Binding a ClpX-type ZB domain with a nanobody

The target is a ClpX-type ZB domain-containing protein from an Afipia species.

Target sequence: MAKTLFYCNFCGRSQHEAEVMVAGPLVYICDECVDIAVQIVADKRATDKLTADAKRCTFCTPERVHA

Starting nanobody, numbered sequentially rather than by an antibody scheme: QVQLVESGGGLVQAGGSLRLSCAASGRTDSILYIGWFRQAPGKEREIVGAIHLTFGVPYYADSVRGRVTISRDYAQNTVYLQMNSLKPEDTAVYYCAAKLKSGKSKDLGPEDFAYWGQGTQVTVSS

Structure prediction before any mutation:
């Protein structure tokens, strides 16, 4: 009897090694890779906020704003 | 089968820096993480940090946080441990180790790594 193995398209672990496998159209991502991806996205968002906050302070100097 | 070879150990003064290398060979496509561990005399082997080979995301133990950097060279299958602001407490044998894709645990303890290098001595003098 043939059994189909599904592999995480990120790390290459199969459904037998991964605790959870999330499916898309002919693609899969495992729970560990989802957790890492969440961390990467969170880090990027935090960095972008720091950049945006620094730029906002620059533009809000009294000499440059007549509000 | 995976072979790991550490290099770069030696004697350094406190406050100094040292870079260790871990060269991997064999079935390197089977490796999920490369980790760095250390063992001081009379102590248990402890994690220093690890790097996920797909994403390149490093993880560090609290005891070395802010003083070490783990990076990789994709072309040469080599992982580096850069250690800065070294303290006498960092004196230990340093090991690199490989956690395989076939392992089921999400943890990064010594028991979760299947292959180990021979170790390289790092000595930090005061």
């Amino acid at each position: 009897m043939a059994k189909t193995l599904f592999y995480c398209n990120f790390c290459g672990r199969s459904q037998h090694e991964a605790e959870v496998m999330v499916a898309g159209p002919l693609v899969y991502i495992c729970d560990e890779c989802v957790d890492i991806a969440v961390q990467i996205v969170a880090d990027k968002r935090a960095t972008d906020k720091l950049t945006a906050d620094a730029k906002r302070c620059t533009f809000c100097t009294p000499e440059r704003v007549h509000a | 089968q995976v072979q790991l070879v550490e290099s770069g150990g030696g004697l350094v003064q406190a406050g100094g820096s040292l870079r260790l290398s871990c060269a991997a060979s064999g079935r390197t496509d089977s490796i999920l993480y490369i980790g760095w561990f250390r063992q001081a005399p009379g102590k248990e082997r402890e994690i220093v940090g690890a790097i996920h080979l797909t994403f390149g995301v490093p993880y560090y133990a609290d005891s070395v946080r802010g003083r070490v950097t783990i990076s990789r060279d994709y072309a040469q299958n080599t992982v580096y441990l850069q250690m800065n602001s070294l303290k006498p407490e960092d004196t230990a044998v340093y090991y690199c180790a490989a956690k395989l894709k076939s392992g089921k645990s999400k943890d990064l303890g010594p028991e979760d790594f299947a292959y180990w290098g021979q170790g390289t001595q790092v000595t930090v003098s005061s």

Every structure and binding outcome here is a computed prediction, not a measurement.

1. Q: Swaps are made in the template, the best nanobody so far. Its L32 (CDR1) rests on target C11 and R13, Y59 (CDR2) grazes I36 and Q39, and K101 (CDR3) hydrogen-bonds with C11 and R13. If we introduce L32H+Y59H+K101S, should we expect improvement?

A: No, expect a decline. No reliable binding arrangement emerges. Serine may be too short to replace the lysine, though none of these swaps is tested alone.

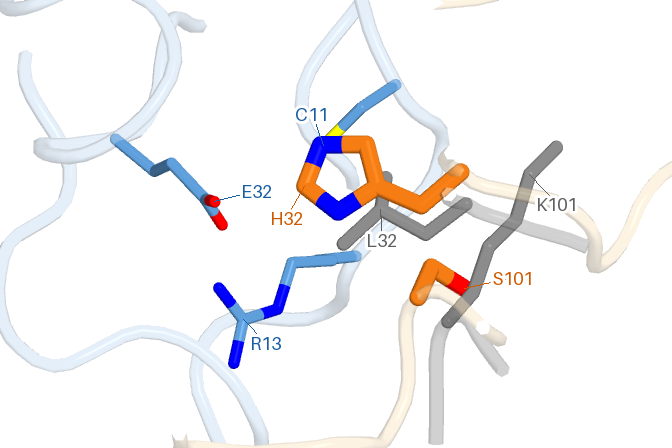
K101S and L32H near target C11, R13 and E32, with old side chains gray, new ones orange and target residues blue. In every panel, a dashed line is a polar contact in that particular model; a bond that most other predictions lack is treated as absent in the text.

2. Q: Binder T54 (CDR2) hydrogen-bonds to the target's F10 backbone, K101 holds C11 and R13, and K104 (CDR3) brushes R13, H16 and E17. Is T54Y+K101D+K104W predicted to bind tighter or looser than the template?

A: Looser, with no dependable placement. Removing two positive charges and adding a negative one probably suits this acidic surface poorly.

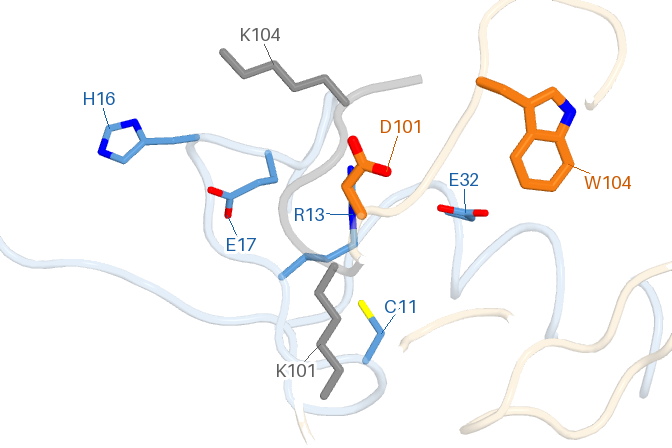
K104W and K101D overlaid on the template's pose, near target C11, R13, H16 and E17.

3. Q: Binder H52 (CDR2) leans on target I36, while K104 makes only glancing contacts. For predicted binding, is H52F+K104R an upgrade or a downgrade?

A: An upgrade, and the new template. F52 covers target E32, C33 and I36, whereas R104 just skims E19. Broader nonpolar packing on the helix plausibly outweighs the losses, which include binder T54's hydrogen bond and K106's salt bridge to target E19.

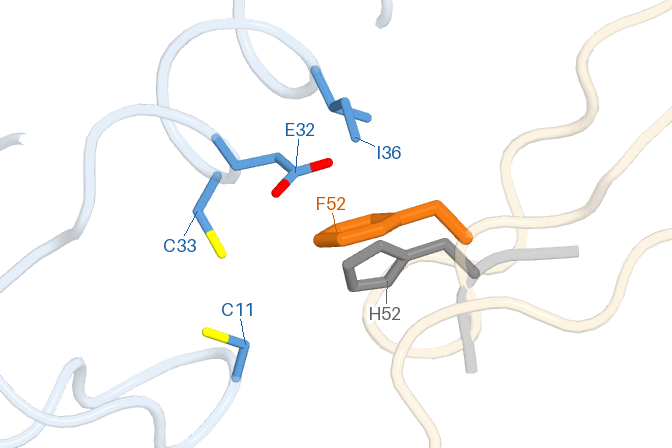
H52F beside target C11, E32, C33 and I36.

4. Q: Binder G103 (CDR3) hydrogen-bonds through its backbone to target R13. Is G103V predicted to be a poorer binder than the template?

A: No, a better one, and it is carried forward. The backbone bond persists, binder R104 now packs against target E17 and E19, and binder K106 against E32. Valine adds no contact itself, so it may act by stiffening the loop.

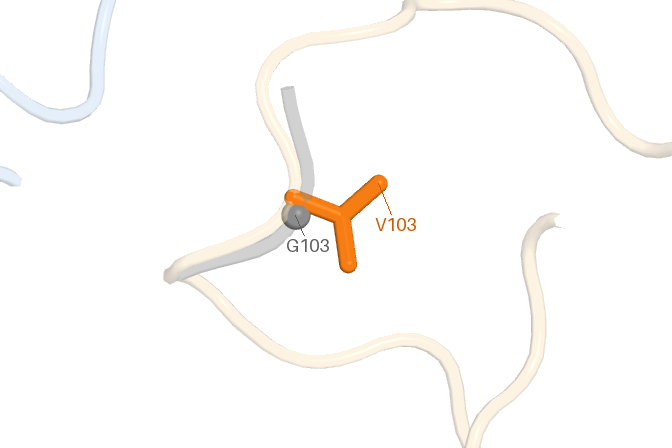
G103V, with no target residue close enough to draw.

5. Q: Binder F55 (CDR2) sits against target F10, C33, I36, A37 and I40, and K106 (CDR3) forms salt bridges with D31 and D35. Does F55M+K106N improve predicted recognition?

A: No, it worsens. M55 misses target A37 and I40, and N106 offers a hydrogen bond to D31 in place of the salt bridges. Lost charge pairing and thinner packing could both contribute.

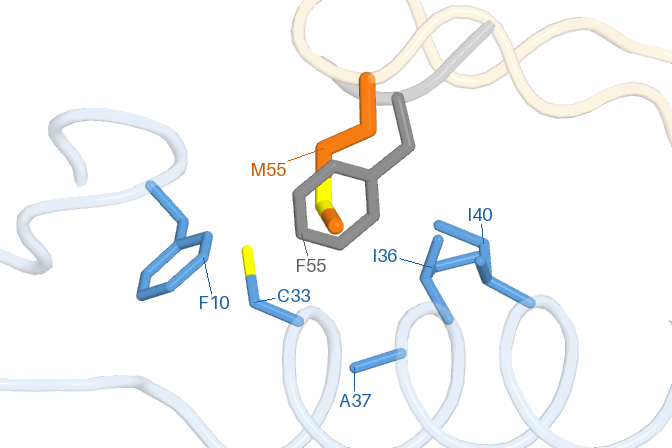
F55M among target F10, C33, I36, A37 and I40.

6. Q: Binder Y33 (CDR1) hydrogen-bonds to target E32, T54 touches F10 and C11, K101 holds C11 and R13, and K106 pairs with D31 and D35. Should we expect Y33L+T54S+K101H+K106N to improve binding?

A: No, expect a steep decline. The binder finds no convincing position. Leucine cannot donate tyrosine's hydrogen bond and both lysines are gone, so several anchors probably fail together.

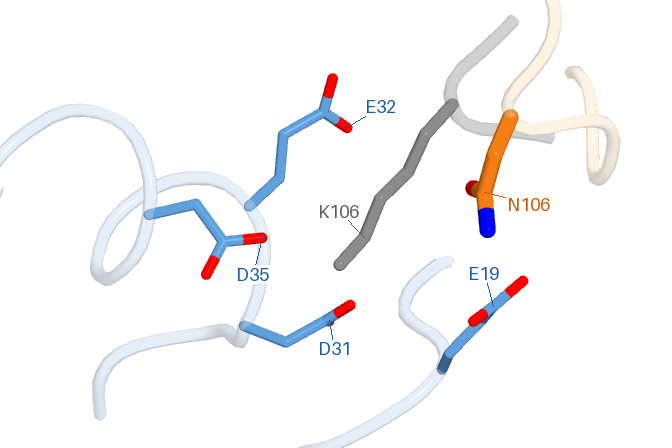
K106N overlaid on the template's pose, near target E19, D31, E32 and D35.

7. Q: Binder L32 lies on target C11 and R13, and F55 on the hydrophobic patch around F10 and I36. Is L32Y+F55V predicted to bind tighter or looser?

A: Much looser, with no trustworthy complex. Tyrosine may crowd the target loop, while valine may be too short to reach across the patch.

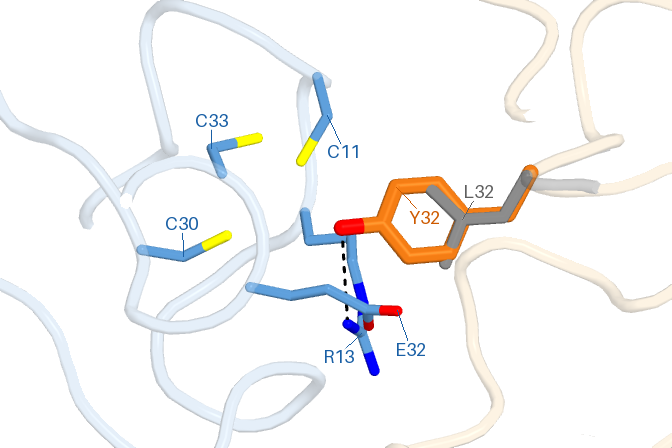
L32Y near target C11, R13, C30, E32 and C33.

8. Q: Binder L53 (CDR2) has no lasting target contact, S102 (CDR3) grazes target E17, and K106 bridges D31 and D35. Is L53W+S102K+K106R a predicted upgrade or downgrade?

A: A large downgrade, and the placement is uncertain. Arginine keeps the charge at 106, so its shape, or tryptophan's bulk within CDR2, could be responsible.

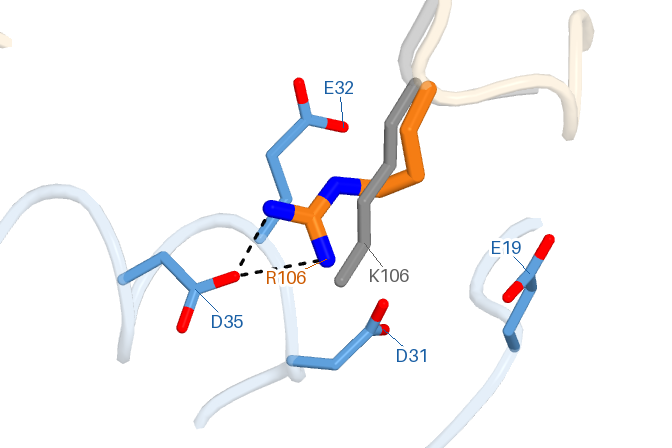
K106R near target E19, D31, E32 and D35.

9. Q: Binder Y33 bonds to target E32, F52 covers E32, C33 and I36, and R104 bonds to the H16 and A18 backbone beside E17 and E19. Is Y33Q+F52T+R104E predicted to be a poorer binder?

A: Yes, far poorer, with no credible arrangement. Two aromatic rings disappear, and the new glutamate would likely be repelled by target E17 and E19.

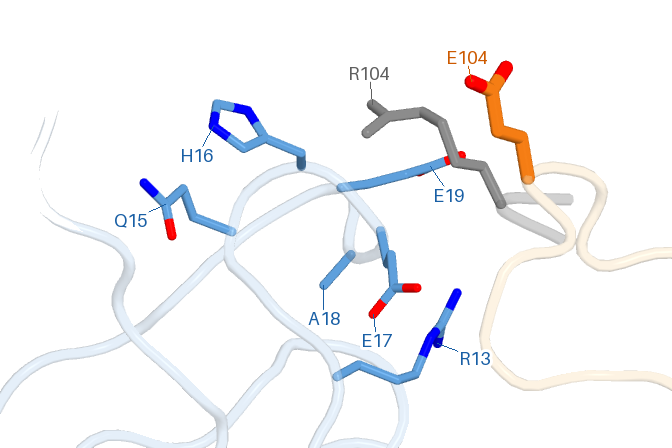
R104E overlaid on the template's pose, near target R13 and H16 through E19.

10. Q: Binder L32 touches target C11 and R13, Y33 bonds to E32, and L108 (CDR3) makes no consistent contact. Does L32V+Y33W+L108F improve predicted recognition?

A: Yes, and this variant becomes the template. W33 keeps the hydrogen bond to target E32 and also reaches I36, V32 retains only R13, and F108 has no steady partner. Binder K101 loses its bond to target C11 but packs on G12. Tryptophan's broader ring is a plausible, though unisolated, cause.

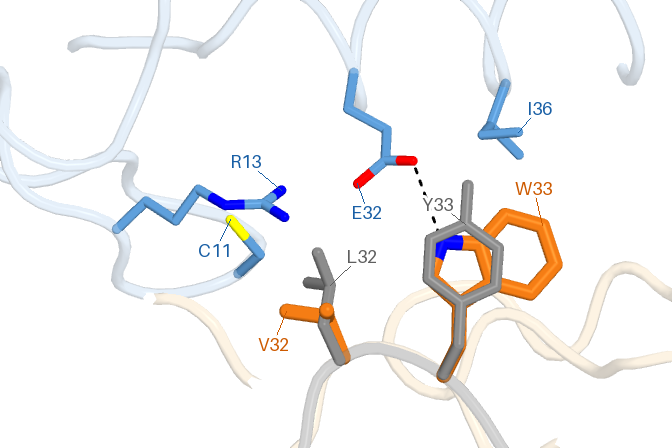
Y33W and L32V beside target C11, R13, E32 and I36.

11. Q: Binder V32 touches target R13, F55 fills the hydrophobic patch, K101 lies along G12 and R13, and R104 bonds to the H16 backbone beside E19. Should we expect V32L+F55M+K101R+R104I to improve binding?

A: No, expect a sharp decline. M55 and R101 keep their predecessors' partners, and L32 shifts to target C11. I104 merely packs on E17, and binder T54 leaves target F10 and C11. Losing the charge and hydrogen bond at 104 may account for part of the drop.

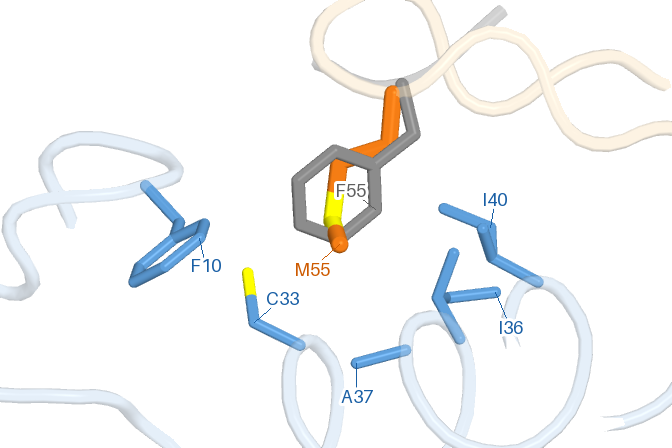
F55M against target F10, C33, I36, A37 and I40.

12. Q: Binder F52 and F55 both press on target C33 and I36, and K101 on G12 and R13. Is F52Y+F55W+K101F predicted to bind tighter or looser?

A: Far looser, with no settled binding mode. Enlarging both rings may overfill their shared surface, and phenylalanine removes the charge at 101.

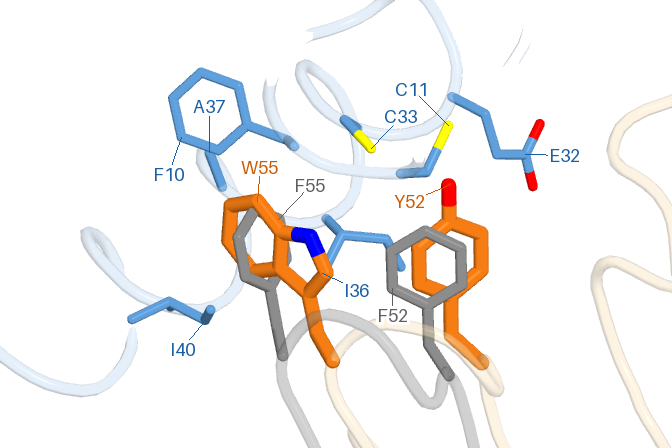
F55W and F52Y near target F10, E32, C33, I36 and I40.

13. Q: Binder K101 follows target G12 and R13, while K106 pairs with D31 and D35. Is K101F+K106R a predicted upgrade or downgrade?

A: A major downgrade, with no reliable position on the target. CDR2 is unchanged, so altering these lysines is enough to do the damage, although their shares cannot be separated.

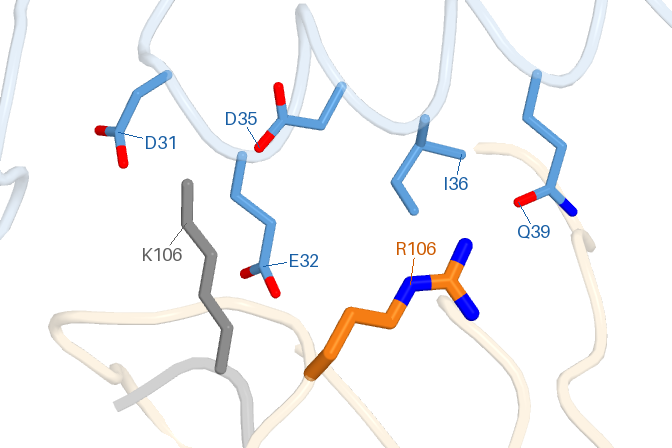
K106R overlaid on the template's pose, near target D31, E32 and D35.

14. Q: Binder V32 rests on target R13, S102 skims E17, and R104 engages H16 and E19. Is V32Y+S102N+R104Y predicted to be a poorer binder?

A: Yes, much poorer, and its placement is unresolved. As in variant 7, tyrosine may be too large at 32, and Y104 gives up a positive charge near target glutamates.

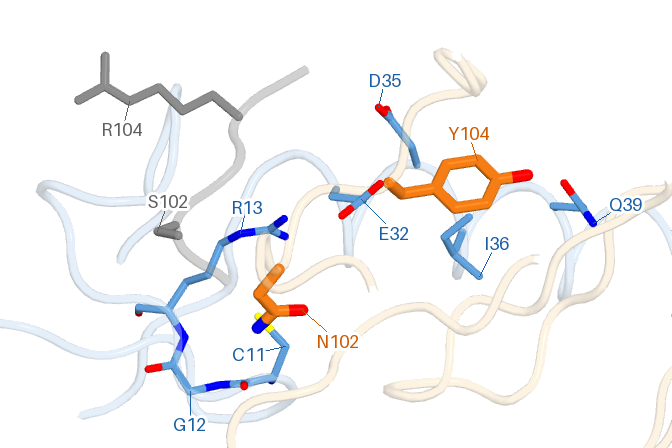
R104Y and S102N overlaid on the template's pose, with target C11, G12, R13 and E32.

15. Q: Binder F52 covers target E32, C33 and I36, V57 (CDR2) touches I36 and I40, and K106 bridges D31 and D35. Does F52W+V57M+K106H improve predicted recognition?

A: No, it worsens greatly, leaving no convincing complex. Histidine, shorter and mostly neutral, is unlikely to sustain the salt bridges, and tryptophan may not fit at 52.

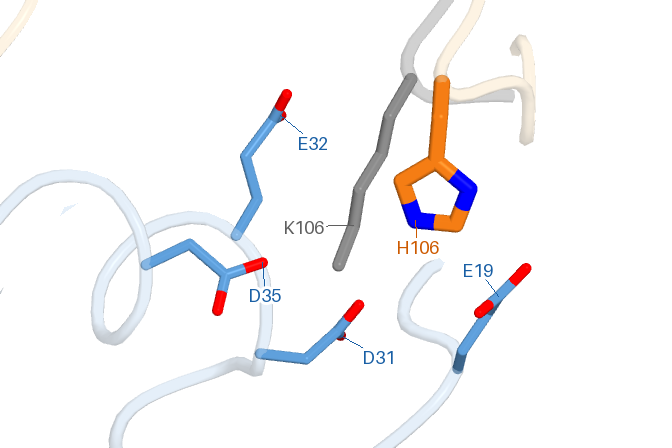
K106H overlaid on the template's pose, near target E19, D31, E32 and D35.

16. Q: Binder T54 touches target F10 and C11, F55 fills the hydrophobic patch, V57 meets I36 and I40, and S102 grazes E17. Should we expect T54A+F55L+V57Y+S102K to improve binding?

A: Yes, improvement is expected, and all four swaps join the template. Y57 stretches along target I36, Q39, I40 and D43, hydrogen-bonding to D43. A54 keeps only C11, L55 keeps F10, I36 and I40, and K102 hardly reaches E17. Since the other contacts shrink or stay marginal, tyrosine is the likeliest contributor.

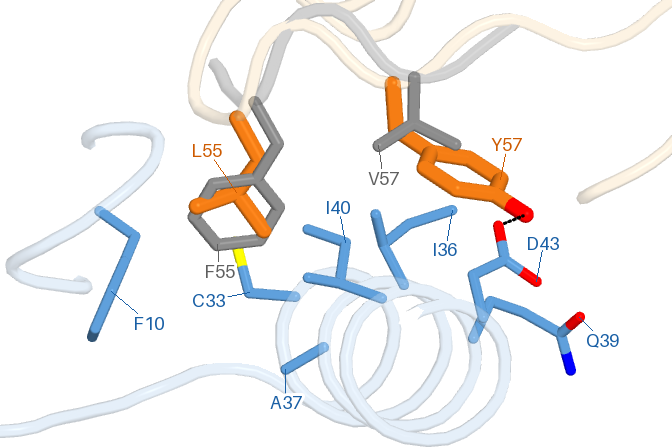
F55L and V57Y beside target F10, I36, Q39, I40 and D43.

17. Q: Binder V32 now touches target C11 and R13, A54 meets C11, L55 covers F10, I36 and I40, and K101 bonds with G12 and R13. Is V32K+A54V+L55R+K101R predicted to bind tighter or looser?

A: Much looser, without a dependable arrangement. R55 would put a charge on the hydrophobic patch and K32 another beside target R13, both probably unfavorable.

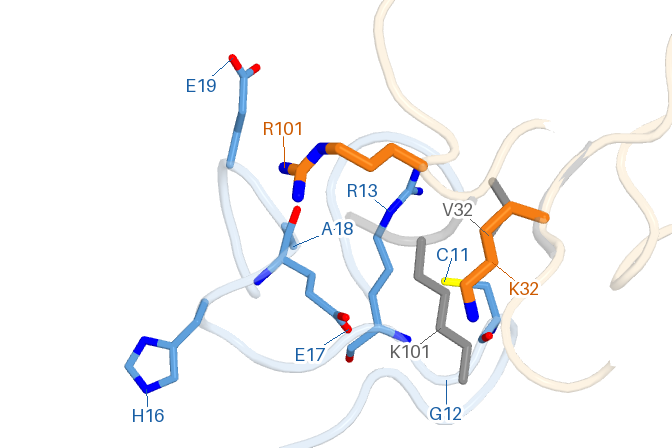
K101R and V32K overlaid on the template's pose, near target C11, G12, R13 and E17.

18. Q: Binder L55 rests on target F10, I36 and I40, while Y57 follows the helix and bonds to D43. Is L55F+Y57L a predicted upgrade or downgrade?

A: A large downgrade. F55 adds target C33, but L57 retains only I36 and I40, losing Q39 and D43. Phenylalanine served at 55 in earlier templates, so the missing tyrosine is the more probable cause.

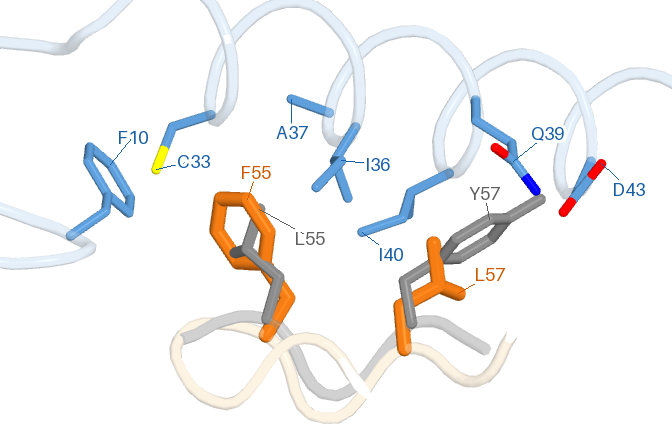
L55F and Y57L beside target F10, C33, I36, Q39, I40 and D43.

19. Q: Binder F52 sits on target E32, C33 and I36, and R104 bonds to the H16 backbone and lies against E19. Is F52W+R104S predicted to be a poorer binder?

A: Yes, far poorer, with no reliable placement. Tryptophan may again crowd the helix, while serine lacks arginine's reach and charge.

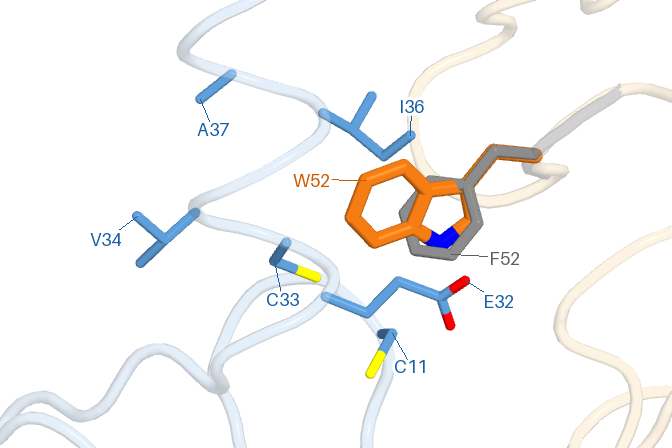
F52W overlaid on the template's pose, near target C11, E32, C33 and I36.

The best design is variant 16, which carries L32V+Y33W+H52F+T54A+F55L+V57Y+S102K+G103V+K104R+L108F. It is predicted to bind far better than the start, with a confidently modelled interface.

Final sequence: QVQLVESGGGLVQAGGSLRLSCAASGRTDSIVWIGWFRQAPGKEREIVGAIFLALGYPYYADSVRGRVTISRDYAQNTVYLQMNSLKPEDTAVYYCAAKLKKVRSKDFGPEDFAYWGQGTQVTVSS

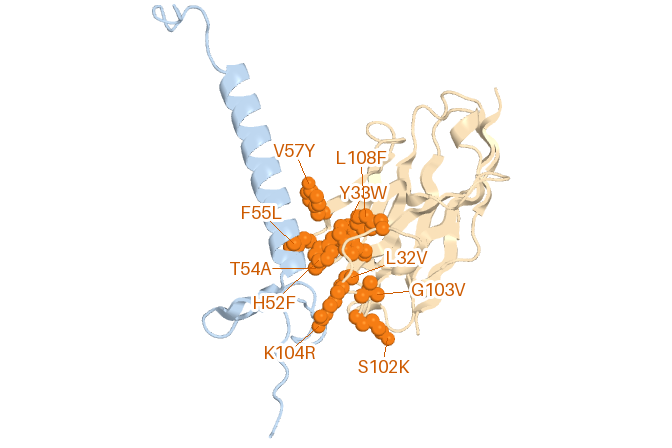
The final complex, with the target pale blue, the binder pale orange and side chains that differ from the start as orange spheres.

The predictions favor nonpolar cover for target F10, C33, I36 and I40, supplied by phenylalanine at binder position 52 and leucine or phenylalanine at 55. On either side, they favor aromatics that also donate hydrogen bonds: W33 to target E32 and Y57 to target D43. Compact side chains, binder V32 and A54, suit the loop around target C11.

In CDR3, they favor long, positive side chains: K101 along target G12 and R13, R104 by H16 and E19, and K106 paired with D31 and D35. Binder V103, the only swap tested alone, improves predicted binding while touching the target only through its backbone.

The predictions argue against replacing K101 or K106, even with arginine, and against removing the charge at 104. They also disfavor tyrosine at 32, rings larger than phenylalanine at 52 or 55, and a charge at 55. These warnings all come from combined swaps, so each is an inference.